The target is a MalT-like TPR region domain-containing protein from Lentisphaerota.

Target sequence: MNKAIAVSALGDSRGAVALYGKAIVIRERLVNIEGRSELAGKLAWVKAYRAIAMIQLGETEKGKREALNTISILRSEIKRTGRSDLTTVLKWLESQIDNKL

Starting minibinder sequence: SSEEERELAAMLAKIQQGLFNVKMELDAVPDDPSSRKEQEVILDKLDKLLAPLQEYHQKKEAVAAAQ

This is the structural model for those sequences.
């Protein structure tokens, strides 16, 4: 039942994961190669949503691994920059993992 | 209640339509440097869907907790 609702919640769930993946590739290029550091928060959000979408699809171990990797990167970047927009993403993502969703 | 479930379904339908539209738009744009600004505009539309998506998840959790 929760599985059926989660699939419905994401609609074409594999389509959503694919969309987030493409967004990540584009934004990583903008941030890491083109120096668009103001987009780091937007990049972090899409990574977080992709990880959660994977978990909702039933790819739980892969999604958890992606979420933990994103958390690790966020903690490092927050320590380095102090950006509050990154802290917001971190807190949201941690809450999603801790709630066993 | 069935009213809360209908509201959740309506919220989800809007989000699903938005995600589908963004995917169609992004897939139609060539992946080259001349398309970067168009890609950014399309991805801003994706960003605008994140708040409704978070709101949907919060409401869904609240409905589940009320049971």
């Amino acid at each position: 039942m929760n599985k059926a609702i989660a699939v419905s919640a994401l609609g074409d769930s594999r389509g959503a994961v694919a969309l987030y993946g493409k967004a990540i590739v584009i934004r990583e290029r903008l941030v890491n190669i083109e120096g668009r550091s103001e987009l780091a928060g937007k990049l972090a959000w899409v990574k977080a949503y992709r990880a959660i979408a994977m978990i909702q699809l039933g790819e739980t171990e892969k999604g958890k691994r992606e979420a933990l990797n994103t958390i690790s990167i966020l903690r490092s970047e927050i320590k380095r920059t102090g950006r509050s927009d990154l802290t917001t993403v971190l807190k949201w993502l941690e809450s999603q993992i801790d709630n066993k969703l | 209640s069935s009213e809360e479930e209908r509201e959740l379904a309506a919220m989800l339908a809007k989000i699903q339509q938005g995600l589908f539209n963004v995917k169609m738009e992004l897939d139609a744009v060539p992946d080259d440097p001349s398309s970067r600004k168009e890609q950014e505009v399309i991805l801003d539309k994706l960003d605008k869907l994140l708040a409704p998506l978070q709101e949907y998840h919060q409401k869904k959790e609240a409905v589940a907790a009320a049971q």

All structures and outcomes here are computed predictions, and none has been verified by measurement.

What is the expected affinity change with glutamine in place of binder Glu40, phenylalanine in place of Leu50 and glutamine in place of His57? Glu40 touches target Leu30 and pairs with Arg36, Leu50 contacts target Tyr49, and His57 grazes target Gln56.

Prediction: A decrease. Phe50 meets target Trp45, Val46 and Tyr49, and Gln57 hydrogen-bonds to target Trp92. Losing the Arg36 salt bridge may outweigh these gains.

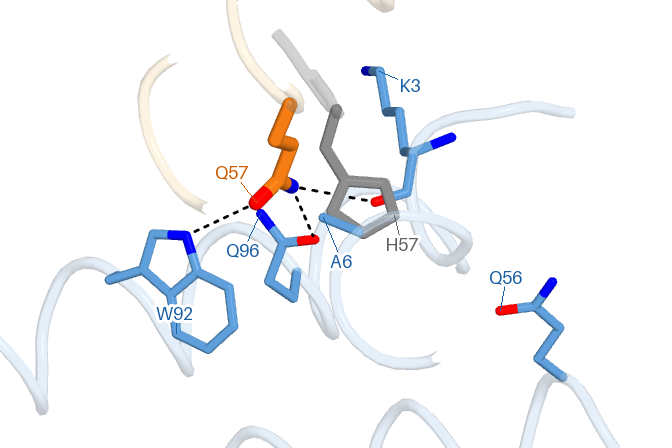
Glutamine (orange) in place of His57 (gray), with target Ala6, Gln56 and Trp92 (blue). Here and below, any dashes link polar atoms that lie close in one sampled model; a bond that most other predictions lack is treated as absent in the text.

What is tyrosine in place of binder Leu43 expected to do to affinity? The leucine lies against target Ala23, Ile26 and Arg27.

Prediction: It reduces it sharply. No reliable bound arrangement emerges, suggesting that this site cannot accommodate a large ring with a polar tip.

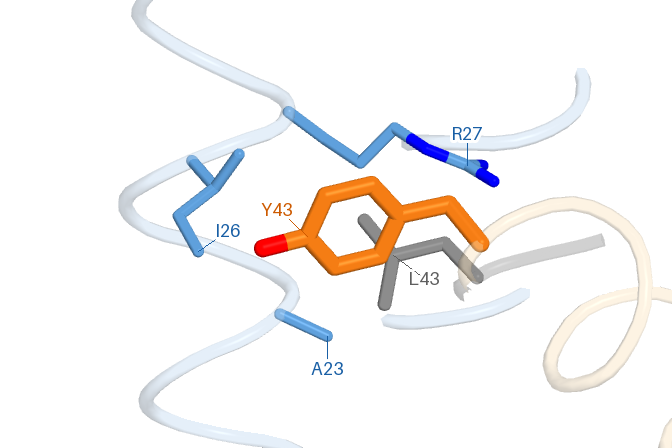
Tyrosine in place of Leu43, with target Ala23, Ile26 and Arg27.

Does the modelled binder hold on as well with aspartate in place of Val22 and tyrosine in place of both Asp44 and Asp47? Val22 touches target Leu19, both aspartates pair with target Lys42, and Asp47 also pairs with target Arg27.

Prediction: No, far less well, and its placement becomes uncertain. Removing salt bridges and putting a charge beside a leucine could both contribute.

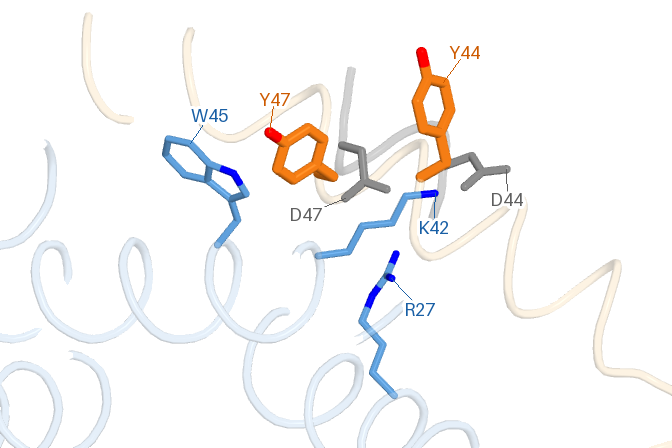
Tyrosines in place of Asp44 and Asp47, with target Arg27, Lys42 and Trp45.

For predicted binding, is phenylalanine in place of binder Gln54 an improvement or a regression? The glutamine rests against target Trp45, Tyr49 and Trp92.

Prediction: A regression. Phe54 keeps only Trp45, and the binder shifts, losing salt bridges to target Arg29 and Lys42. A rigid ring may fit poorly among these aromatics.

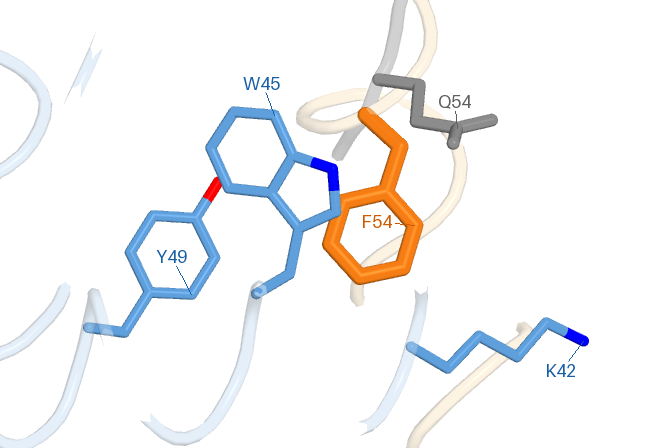
Phenylalanine in place of Gln54, old binder overlaid on the new pose, with target Trp45 and Tyr49.

How should affinity change with tyrosine in place of binder Asp31, lysine in place of Arg36 and tryptophan in place of Glu61? Asp31 pairs with target Arg29, binder Arg36 meets target Leu30 and Glu34, and Glu61 brushes target Gln96 and Asn99.

Prediction: It decreases. Trp61 reaches target Trp92 and Ser95, but Tyr31 finds no lasting partner and Lys36 retains only the Glu34 salt bridge. These losses, or the accompanying shift, may be responsible.

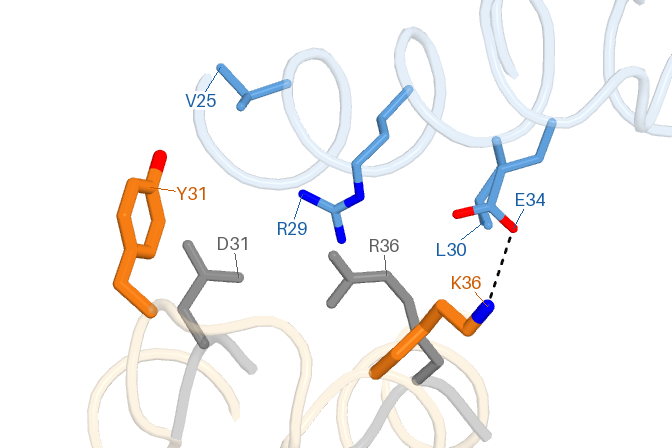
Lysine in place of binder Arg36 and tyrosine in place of Asp31, with target Arg29, Leu30 and Glu34.

What do proline in place of binder Lys23, alanine in place of Gln54 and arginine in place of Lys60 do to computed affinity? Lys23 skims target Leu19, Gln54 meets the target's aromatic cluster, and Lys60 touches target Ile5.

Prediction: They reduce it greatly. Pro23 touches Leu19, Ala54 keeps only target Tyr49, and Arg60 disengages. Proline may distort the first helix, while alanine probably leaves the cluster poorly covered.

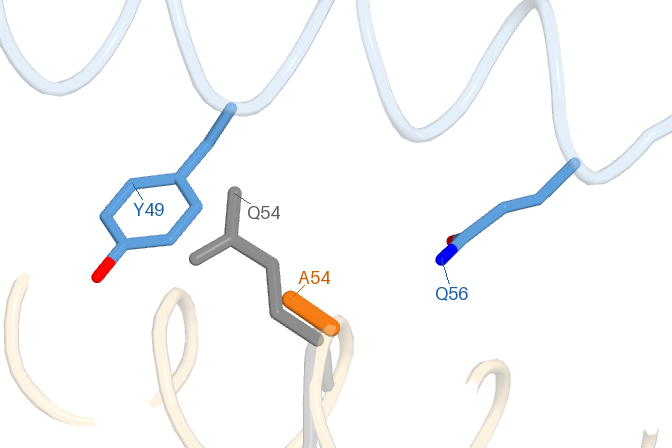
Alanine in place of Gln54, old binder overlaid on the new pose, with target Tyr49 and Gln56.

Is the binder expected to hold on as well with glutamate in place of Asp44 and phenylalanine in place of Leu46? The original residues contact target Lys42 and Tyr20, respectively.

Prediction: No, much less well. Phe46 spans target Leu19, Tyr20 and Val46, but Glu44 loses the salt bridge, and contacts with target Ile26 and Trp92 drop away elsewhere. The local gain may come at the expense of overall fit.

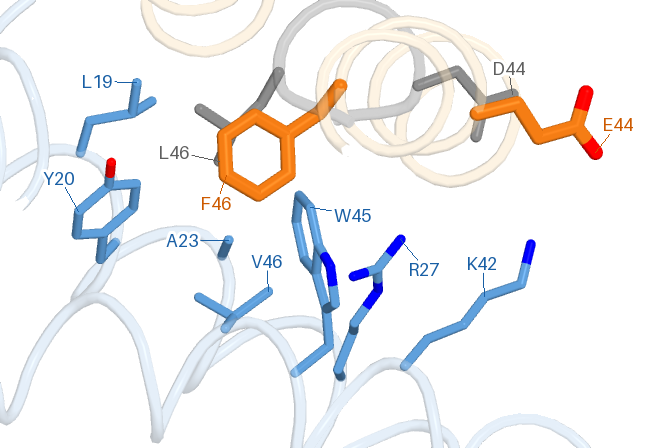
Phenylalanine in place of Leu46 and glutamate in place of Asp44, with target Leu19, Tyr20, Lys42 and Val46.

Does modelled binding improve or regress with alanine in place of binder Leu26 and lysine in place of Glu40? Leu26 covers target Lys22 and Ile26, while Glu40 meets target Leu30 and Arg36.

Prediction: It regresses. Ala26 makes only a backbone hydrogen bond to Lys22, Lys40 switches its salt bridge to target Glu34, and the binder moves. Lost nonpolar packing is one plausible cause.

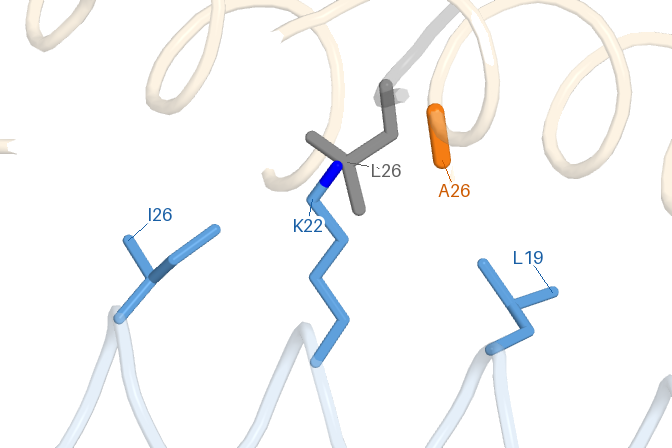
Alanine in place of Leu26, with target Lys22 and Ile26.

What affinity change is expected from asparagine in place of binder Leu12, valine in place of Glu40 and isoleucine in place of Leu50? Leu12 has no stable partner, Glu40 pairs with target Arg36, and Leu50 contacts target Tyr49.

Prediction: None to speak of. Val40 gives up the salt bridge, but Ile50 adds target Tyr20, and the shifted binder pairs its Lys60 with target Asp12, which Asn12 grazes. Gains and losses may cancel. The starting sequence remains the working design.

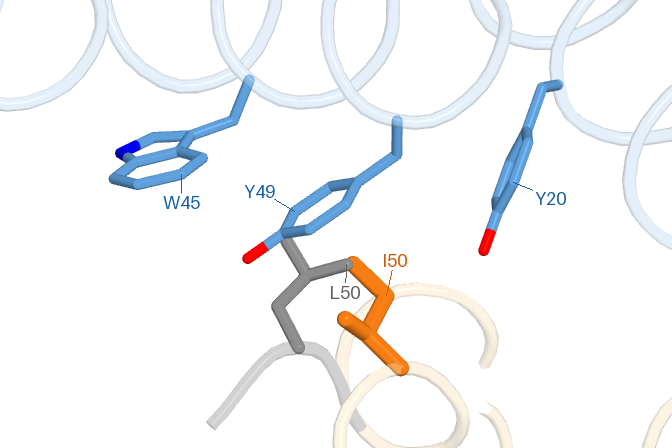
Isoleucine in place of Leu50, with target Tyr20 and Tyr49.

What happens to predicted affinity with methionine in place of binder Leu26 and arginine in place of both Gln54 and Lys60? Leu26 touches target Lys22 and Ile26, Gln54 the aromatic cluster, and Lys60 target Ile5.

Prediction: It stays about level, and the mutant is set aside. Met26 meets target Leu19 and Lys22, Arg54 keeps target Trp45, and Arg60 is unpartnered. New packing by binder His57 and Gln58 may offset salt bridges lost as the binder shifts.

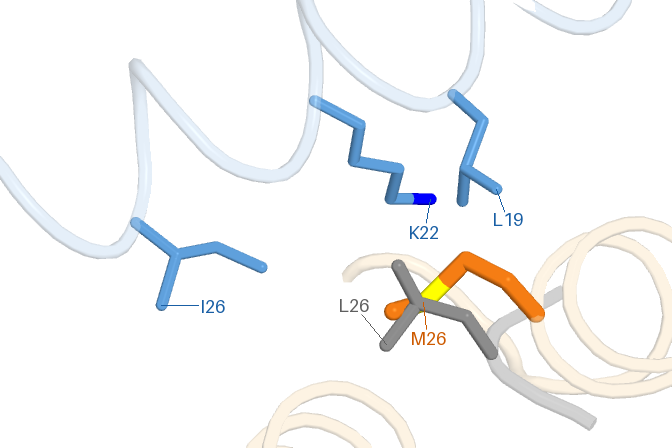
Methionine in place of Leu26, with target Leu19, Lys22 and Ile26.

With aspartate in place of Glu40, does the modelled binder hold on as well? The glutamate lies against target Leu30 and pairs with target Arg36.

Prediction: No, less well. Asp40 scarcely reaches either residue, and the binder shifts, losing other salt bridges. Since the charge is unchanged, the shorter reach is the likely cause.

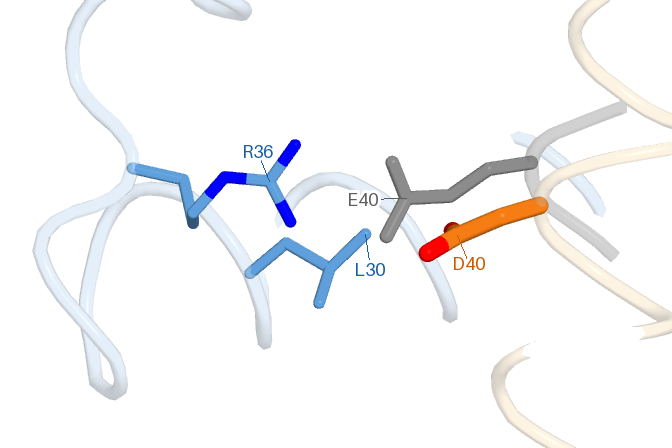
Aspartate in place of Glu40, with target Leu30 and Arg36.

Are methionine in place of binder Lys23 and phenylalanine in place of Leu43 a predicted improvement or regression? Lys23 skims target Gly15, Ala18 and Leu19, while Leu43 sits against target Ala23, Ile26 and Arg27.

Prediction: A regression. Met23 meets Leu19 and Ala23, while Phe43 trades Ala23 for target Leu30 as the binder moves. Together with the tyrosine mutant, this suggests that rings are too bulky at position 43.

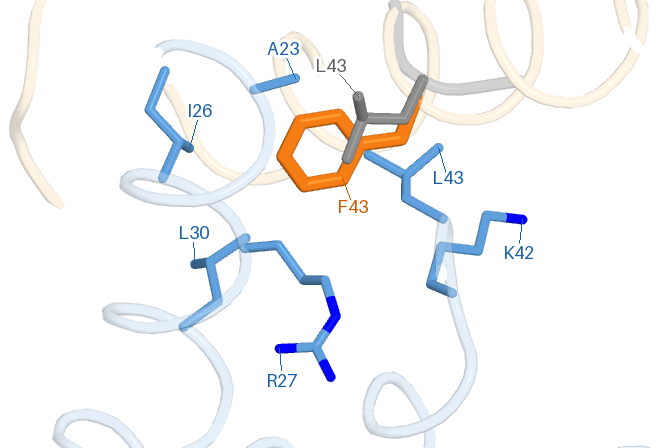
Phenylalanine in place of binder Leu43, old binder overlaid on the new pose, with target Ala23, Ile26, Arg27 and Leu30.

What is the expected affinity change with lysine in place of both Gln17 and Glu55? Neither binder residue consistently touches the target.

Prediction: Essentially none, so the working design stands. The binder shifts, but neither lysine engages the target, which probably explains the tolerance.

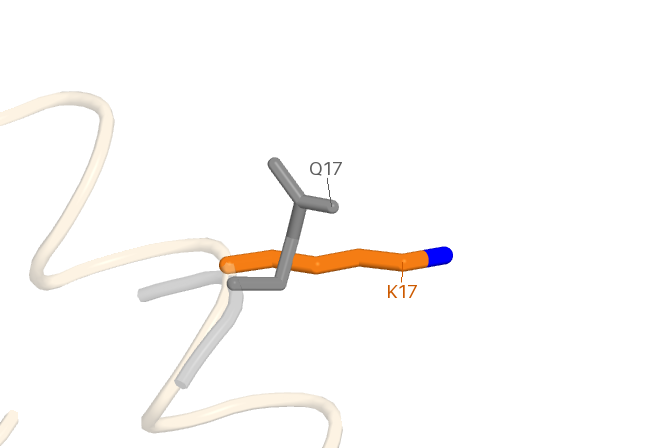
Lysine in place of Gln17, with no target residue near enough to draw.

What does serine in place of binder Val22 do to computed affinity? The valine rests against target Leu19.

Prediction: It raises it, and this mutant becomes the working design. Ser22 still touches Leu19. On the second helix, binder Leu46 and Asp47 gain contacts with target Trp45, and Leu50 reaches target Val89. A small, uncharged side chain may let the helices settle more favorably.

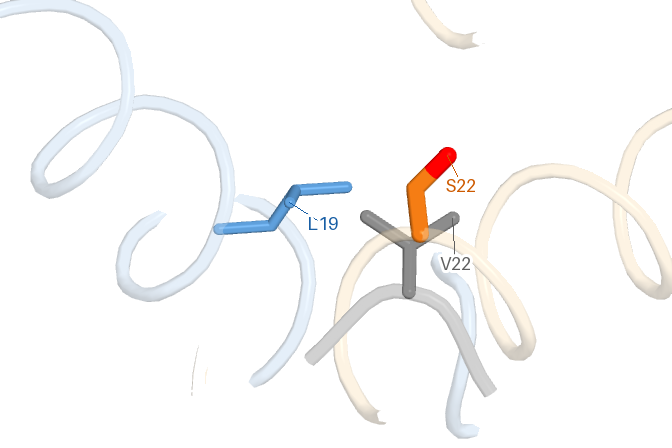
Serine in place of Val22, with target Leu19.

Is the binder predicted to hold on as well with lysine in place of Met24, phenylalanine in place of Leu46 and leucine in place of Gln54? Met24 has no lasting target contact, Leu46 now touches target Leu19 and Trp45, and Gln54 meets target Tyr49 and Thr88.

Prediction: No, far less well. Phe46 contacts target Leu19, Tyr20 and Val46, Leu54 meets Trp45 and Tyr49, and Lys24 stays unengaged. The binder shifts, and its Asp47 and Leu50 lose contacts with Trp45, which may contribute.

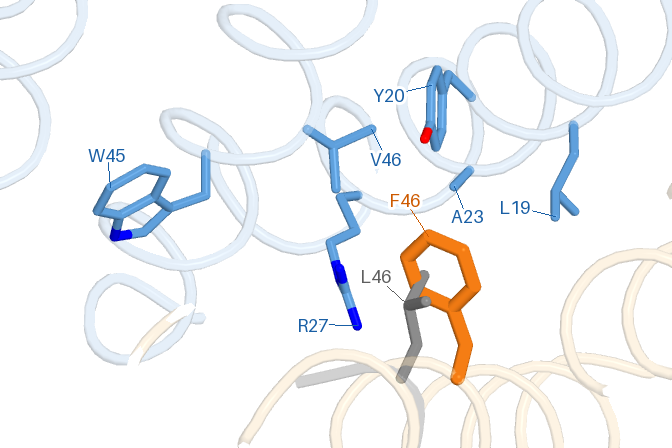
Phenylalanine in place of Leu46, with target Leu19, Tyr20, Trp45 and Val46.

Does predicted binding improve or regress with aspartate in place of binder Asn21, phenylalanine in place of Leu46 and leucine in place of Gln54? Asn21 has no stable target partner, Leu46 touches target Leu19 and Trp45, and Gln54 meets target Tyr49 and Thr88.

Prediction: It improves, and all three mutations join the working design. Phe46 again spans target Leu19, Tyr20 and Val46. Leu54 now lies against target Thr88, Val89 and Trp92, a largely nonpolar patch that plausibly suits it, and makes a backbone hydrogen bond to Tyr49. Only binder positions 21 and 24 distinguish this mutant from the previous one, and direct contacts there do not explain the reversal.

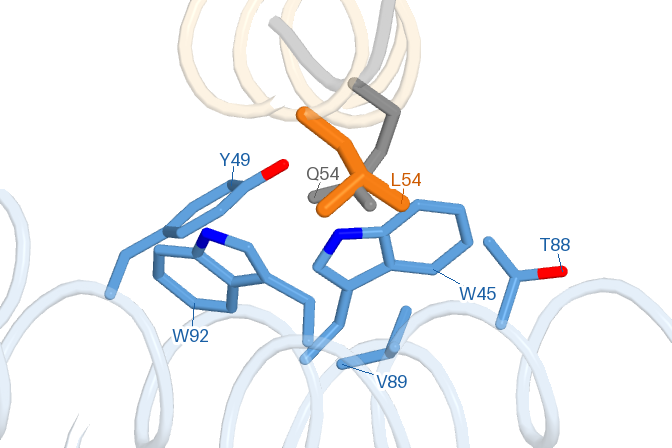
Leucine in place of Gln54, with target Tyr49, Thr88, Val89 and Trp92.

How is affinity expected to change with glutamine in place of binder Leu12 and glutamate in place of Lys48? Leu12 now touches target Ala9, while Lys48 has no regular target contact.

Prediction: It increases, and both mutations are kept. Gln12 lies against target Leu10, and binder Leu50 exchanges target Val46 for Lys42. Glu48 stays unpaired, though its charge might complement the target's basic residues. Neither mutation can be credited alone.

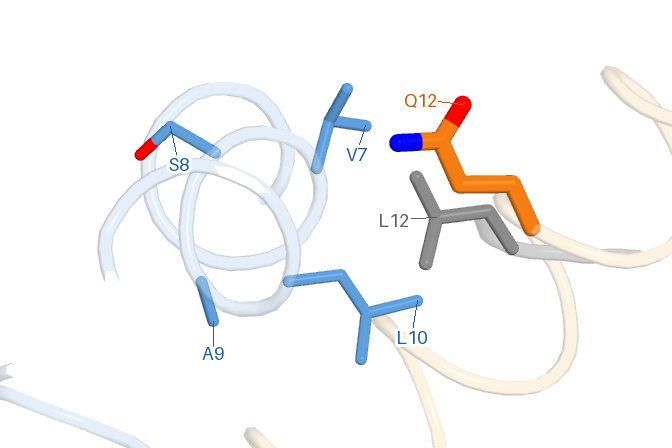
Glutamine in place of Leu12, with target Ala9 and Leu10.

What does arginine in place of binder Gln17 do to modelled affinity? The glutamine makes no sustained contact with the target.

Prediction: It leaves it about the same, and the mutation is not kept. Arg17, like lysine earlier, finds no partner, so the position probably lies outside the interface.

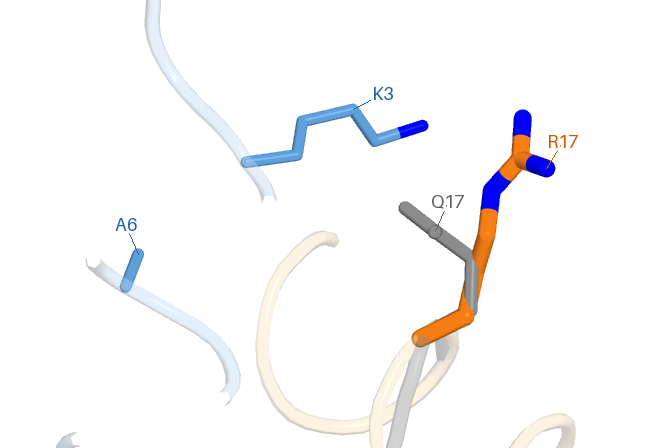
Arginine in place of Gln17, with target Lys3 and Ala6.

The best design overall carries Gln12, Asp21, Ser22, Phe46, Glu48 and Leu54. It is predicted to bind far better than the start, and its interface is modelled with confidence.

Final sequence: SSEEERELAAMQAKIQQGLFDSKMELDAVPDDPSSRKEQEVILDKFDELLAPLLEYHQKKEAVAAAQ

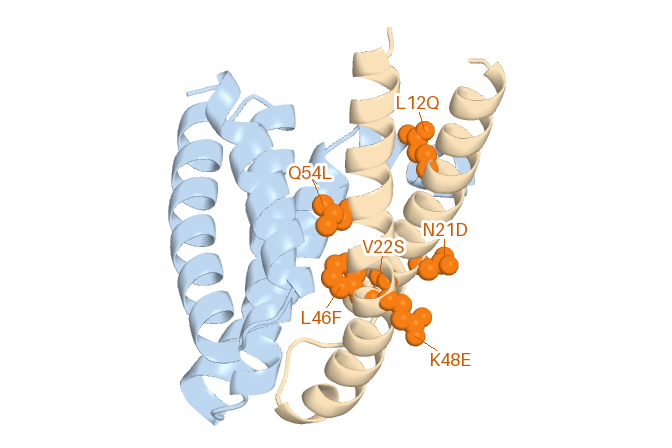
The final complex, with the target pale blue, the binder pale orange and the mutated side chains as orange spheres.

The predictions favor a nonpolar center on the binder's second helix. Leu43 fits against target Ala23, Ile26 and Arg27; Phe46 covers target Leu19, Tyr20 and Val46; Leu50 meets target Trp45 and Tyr49; and Leu54 reaches target Val89 and Trp92. Phe46 and Leu54 depend on context, since both also appear in a much poorer mutant. On the first helix, the predictions favor a small serine at position 22 beside target Leu19, the only gain traced to a single mutation, with binder Leu26 against target Lys22 and Ile26.

Around this center they favor acidic side chains facing the target's basic ones: binder Asp27 with target Lys22, Glu40 with target Arg36, and Asp44 and Asp47 around target Arg27 and Lys42. They argue against aromatic rings at binder position 43, phenylalanine at 54 and aspartate at 40. Less certainly, because these mutations come with others, they discourage proline within the first helix, alanine at 26 or 54, and replacing the aspartates at 44 and 47.